# Substitutions in a nanobody against Cas2

Target, the CRISPR-associated endoribonuclease Cas2 from Actinomycetes: MWSMVMFDVPTKTDVDRRNANRFRHFLVDEGFGRVQLSVYAQYYPNGARAVTVLKKIKQNLPPGGDVRILHITDKQWSTASRFSRTKAASIEEKPEVGVVF

Starting nanobody, numbered sequentially along the chain: QVQLQESGGGLVQPGGSLRLSCAASGFTDDDLISNWVRQAPEKGLEWVSAITYSSGKIYYKDSVKGRFTVSRDNAKNTLYLQMNSLKPEDAAQYYCAKSFFFSLSGIEYRGQGTQVTVSS

All structures and binding changes described here were computed, and none was checked by experiment.

1. S54T/G56K greatly improved predicted binding over the starting nanobody and became the baseline. In CDR2, T54 kept the serine's hydrogen bond to target D29 and added packing against that residue and target H25. K56 lay against target D29, which the glycine had only grazed. A methyl group and a positive side chain probably suited this acidic patch of helix, though neither substitution was tested alone.

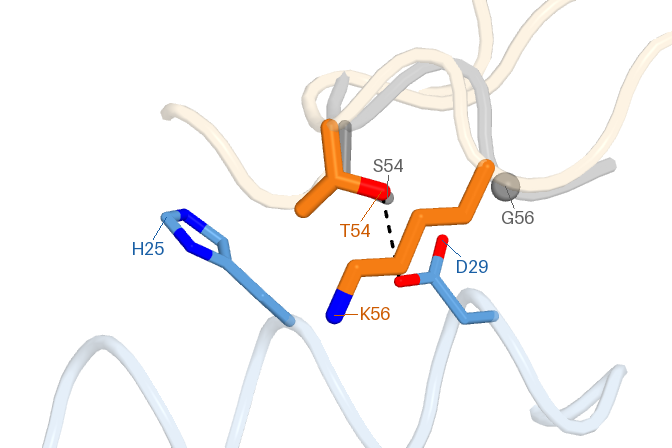
S54T/G56K beside target H25 and D29, with old side chains in gray, new ones in orange and target residues in blue. Throughout, dashed lines are the polar contacts of just the one model drawn; a bond that most other predictions lack is treated as absent in the text.

2. F100D/F102N reduced predicted binding and was dropped. In CDR3, D100 still rested on target R34, with a hydrogen bond between their backbones, while N102 kept contact with target F101 but lost target G31. The pose shifted, separating binder F101 from target E92 and breaking the salt bridge from binder E108 to target K87. Small polar groups apparently could not replace the rings' packing surface.

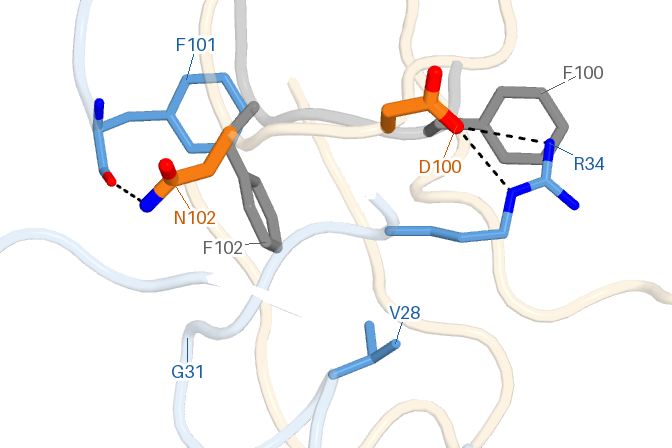
F100D/F102N with target V28, G31, R34 and F101.

3. With F101L/F102V, predicted binding was greatly reduced, so the baseline stood. Binder F101 had nestled among target W2, G33, A41 and E92, of which leucine retained only G33. V102 gave up target G31 and F101 and merely brushed V99. The nanobody moved, and its Y59 also lost target F101. Both replacements were hydrophobic, suggesting that size and shape mattered too.

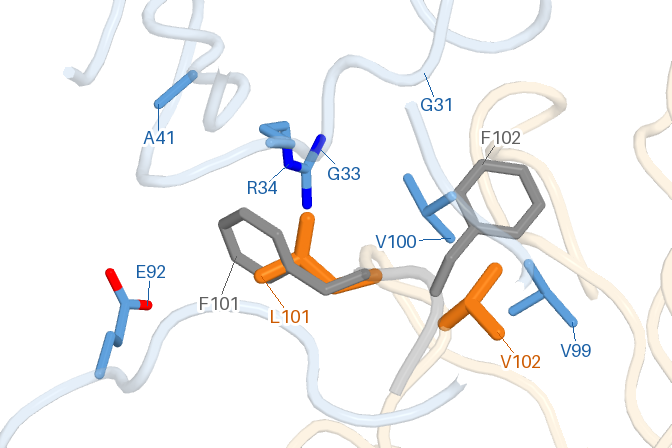
F101L/F102V among target G31, G33, A41, E92 and V99.

4. G106S/E108Q left predicted binding essentially unchanged and was not kept. Neither glycine nor serine at binder position 106 touched the target consistently. Neutral Q108 lost the salt bridge to target K87 and scarcely reached it, which suggested that this charge pair contributed little.

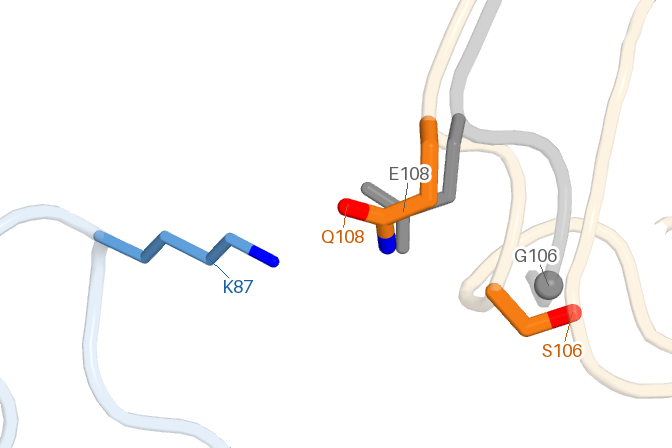
G106S/E108Q with target K87.

5. After S55G/K57R, predicted binding was about the same, and the baseline was retained. Binder position 55 had no lasting contact in either form. Like the lysine, R57 lay against target D29 and hydrogen-bonded to its backbone. It also formed a salt bridge with target E30, without evident benefit, perhaps because water competes well for surface charges.

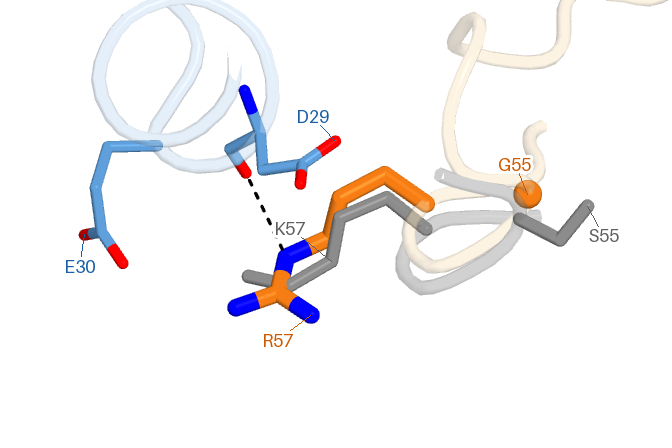
S55G/K57R near target D29 and E30.

6. T52Y/Y59V sharply reduced predicted binding and was discarded. Binder T52 had sat against target V28 and D29, hydrogen-bonding to the latter, while binder Y59 had covered target V100 and F101. The design could not be placed reliably, so its contacts were unknown. Crowding of the target helix by tyrosine was a plausible cause, but could not be separated from the effect of valine.

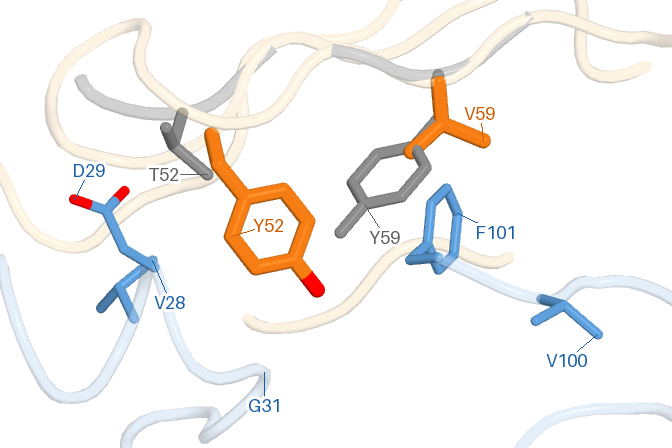
T52Y/Y59V laid onto the baseline pose, with target V28, D29, V100 and F101.

7. For K57Y/F102M, predicted binding was again greatly reduced, and neither substitution was kept. No dependable pose emerged. The pair removed both the amine that had bonded to the backbone of target D29 and the ring that had met target G31 and F101. Either loss could have been responsible.

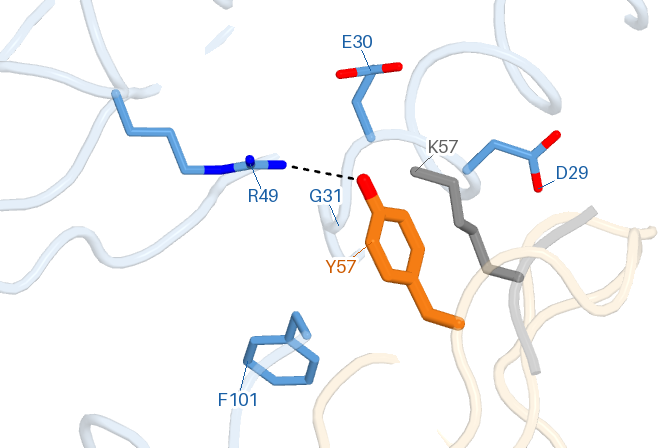
K57Y with target D29, E30, G31, R49 and F101.

8. L32F/F102Y improved predicted binding, and both substitutions entered the baseline. Y102 kept an aromatic ring on target G31 and leaned on target V99 in place of F101. Binder position 32, in CDR1, made no regular target contact before or after. It may have influenced the loop's shape, but the contacts did not clearly explain the gain.

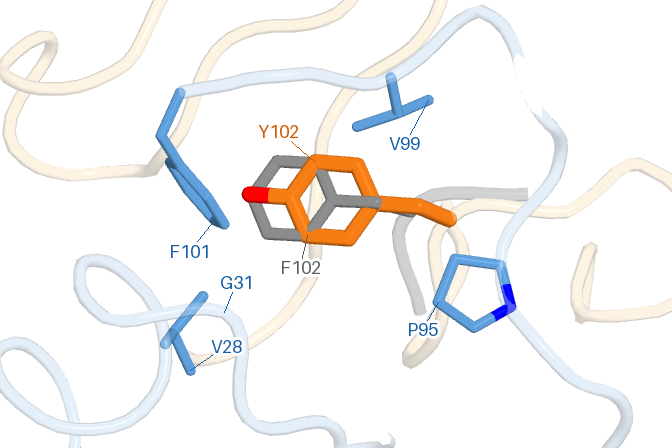
F102Y among target V28, G31, P95, V99 and F101.

9. Y53K/F101Y reduced predicted binding by a wide margin and was set aside. In the baseline, binder Y53 had rested on target H25, and binder F101 had fitted among target W2, G33, R34, A41 and E92. The new design had no trustworthy pose. An added hydroxyl may have been hard to accommodate at position 101, or lysine may have been a poor partner for the histidine.

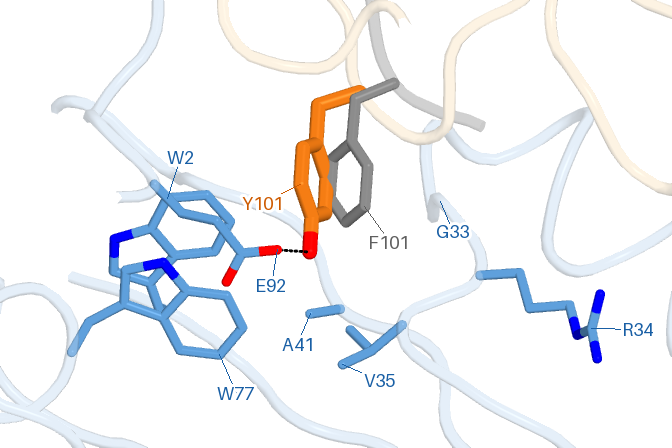
F101Y with target W2, G33, R34, A41 and E92.

10. With D30M/S105Y, predicted binding was strongly reduced, leaving the baseline in place. Binder D30 had touched and hydrogen-bonded to target H25, and binder S105 had hydrogen-bonded to target E93. Bulkier, less polar side chains might have disrupted either site, but the modelled complex was too uncertain to show which.

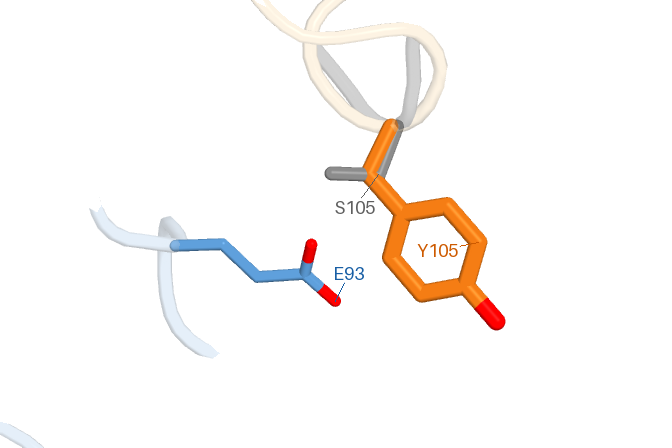
S105Y laid onto the baseline pose beside target E93.

11. K57M/F101E greatly reduced predicted binding and was rejected. M57 stayed against target D29 but lacked the hydrogen bond to its backbone. E101 held none of the phenylalanine's contacts with target W2, G33, R34, A41 and E92. A carboxylate probably suited this partly hydrophobic site poorly, especially near another glutamate, although K57M may have shared the cost.

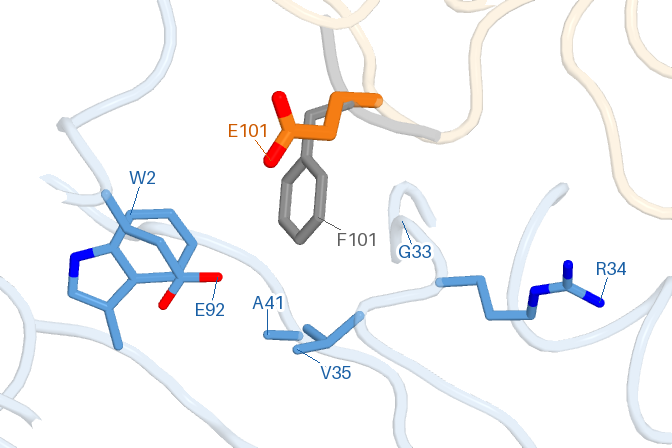
F101E with target W2, G33, R34, V35, A41 and E92.

12. D29G/F100P left predicted binding much reduced and was not carried forward. Binder D29 had formed a salt bridge with target R34, and binder F100 had lain against the same arginine. No convincing pose was found. Glycine has no charge and proline restricts the backbone and lacks an amide hydrogen, so either could have disturbed the pairing with this target strand.

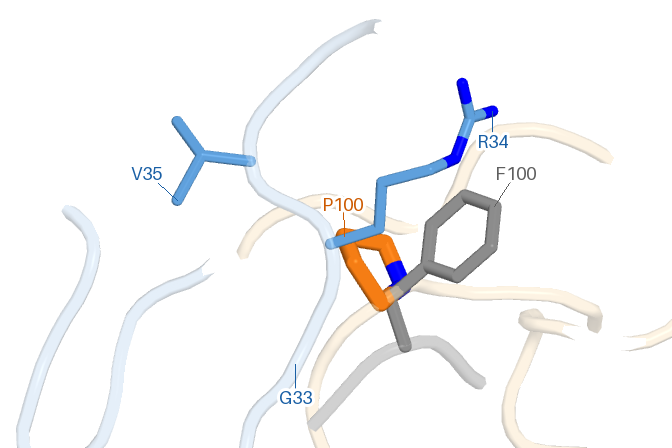
F100P beside target G33, R34 and V35.

13. Under D31L/S105T, predicted binding was roughly unchanged, and the baseline stayed. L31 traded a salt bridge with target R34 and a hydrogen bond to target Y40 for packing on target R24 and H25. T105 lost the bond to target E93 and only skimmed K94 and E96. Binder D29 also lost its salt bridge, and binder D30 its hold on target H25. Either the new packing compensated or these polar contacts were worth little.

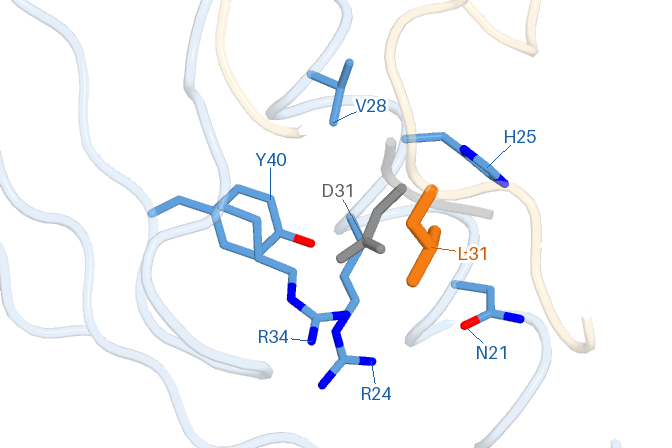
D31L with target R24, H25, R34 and Y40.

14. D31F/F100D greatly reduced predicted binding and was dropped. Both original residues had contacted target R34, and the design could not be positioned with confidence. Since leucine had been tolerated at binder position 31, losing that charge seemed an insufficient explanation. The bulk of F31 or the aspartate at position 100, also present in design 2, was a likelier cause.

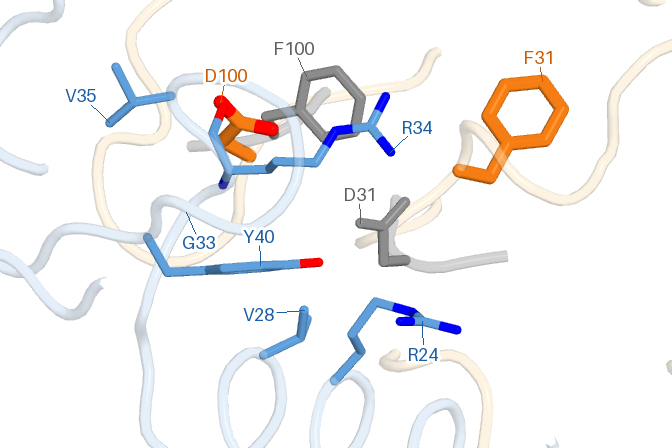
D31F/F100D laid onto the baseline pose, with target R24, V28, R34 and Y40.

15. F100L/Y102H made no appreciable difference to predicted binding and was not adopted. L100 preserved the packing on target R34, and H102 met target G31 and F101 instead of G31 and V99. Binder D30 and D31 gained salt bridges to target R24, and D31 packed against target Y40, while binder F101 lost target E92 and binder E108 its bridge to target K87. Leucine and histidine seemed adequate replacements, although gains and losses may have cancelled.

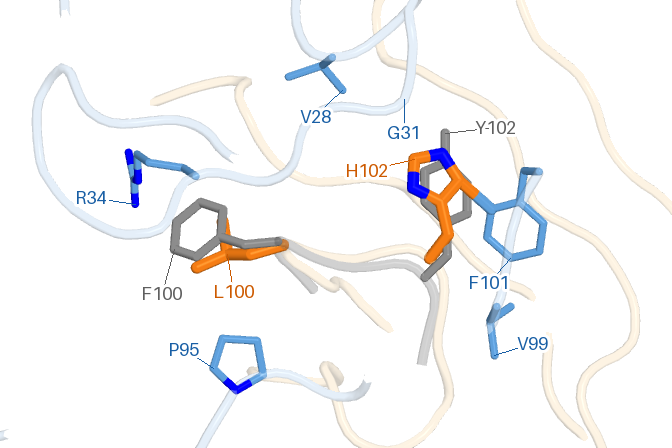
F100L/Y102H with target G31, R34, V99 and F101.

16. With Y59N/Y102F, predicted binding was improved, and the pair was kept. N59 retained contact with target F101 but gave up V100. The restored F102 stayed on target G31 and returned from target V99 to F101. Binder K57 gained packing on target G31 while losing its hydrogen bond to the backbone of target D29. The smaller residue at position 59 may have let its neighbors settle, but the contacts did not establish a cause.

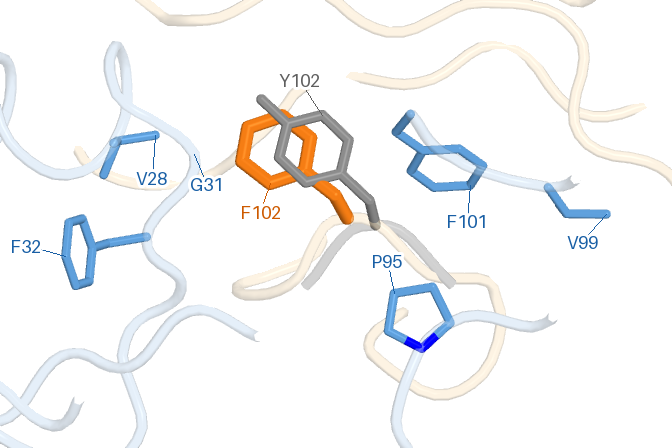
Y102F among target V28, G31, F32, V99 and F101.

Design 16 was the best overall and carried L32F/S54T/G56K/Y59N: QVQLQESGGGLVQPGGSLRLSCAASGFTDDDFISNWVRQAPEKGLEWVSAITYTSKKINYKDSVKGRFTVSRDNAKNTLYLQMNSLKPEDAAQYYCAKSFFFSLSGIEYRGQGTQVTVSS

Its predicted binding was greatly improved over the start, and its interface was modelled with moderate confidence.

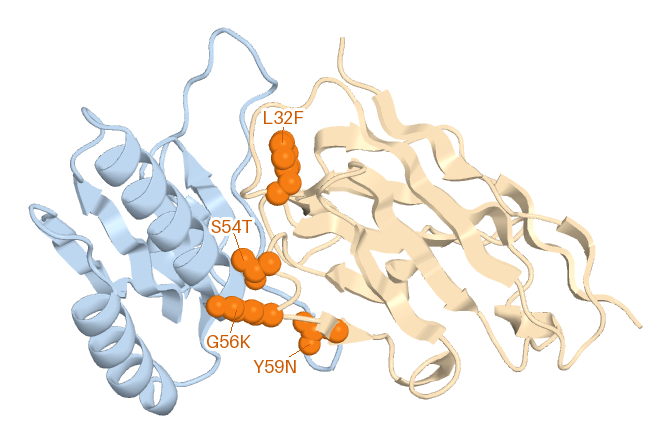
The final complex, with the target in pale blue, the binder in pale orange and side chains that differ from the start as orange spheres.

In CDR3, the predictions favored phenylalanine at binder position 101, against target W2 and the G33 to V35 strand. Every design that replaced it fared much worse, though each carried a second substitution. They also favored a ring at binder position 102 (phenylalanine, tyrosine or histidine) over target G31, and phenylalanine or leucine at position 100 along target R34.

In CDR2, the favored arrangement surrounded target D29 with the small hydrogen-bonding residues T52 and T54 and positive side chains at positions 56 and 57, with binder Y53 on target H25 and binder N59 on target F101. The salt bridges from CDR1 to target R34 and from binder E108 to target K87 appeared more negotiable.

On the evidence of paired substitutions, the predictions favored avoiding aspartate or proline at binder position 100, nonaromatic residues at 101 and 102, tyrosine at 101, uncharged residues at 57, and large rings at 31, 52 and 105.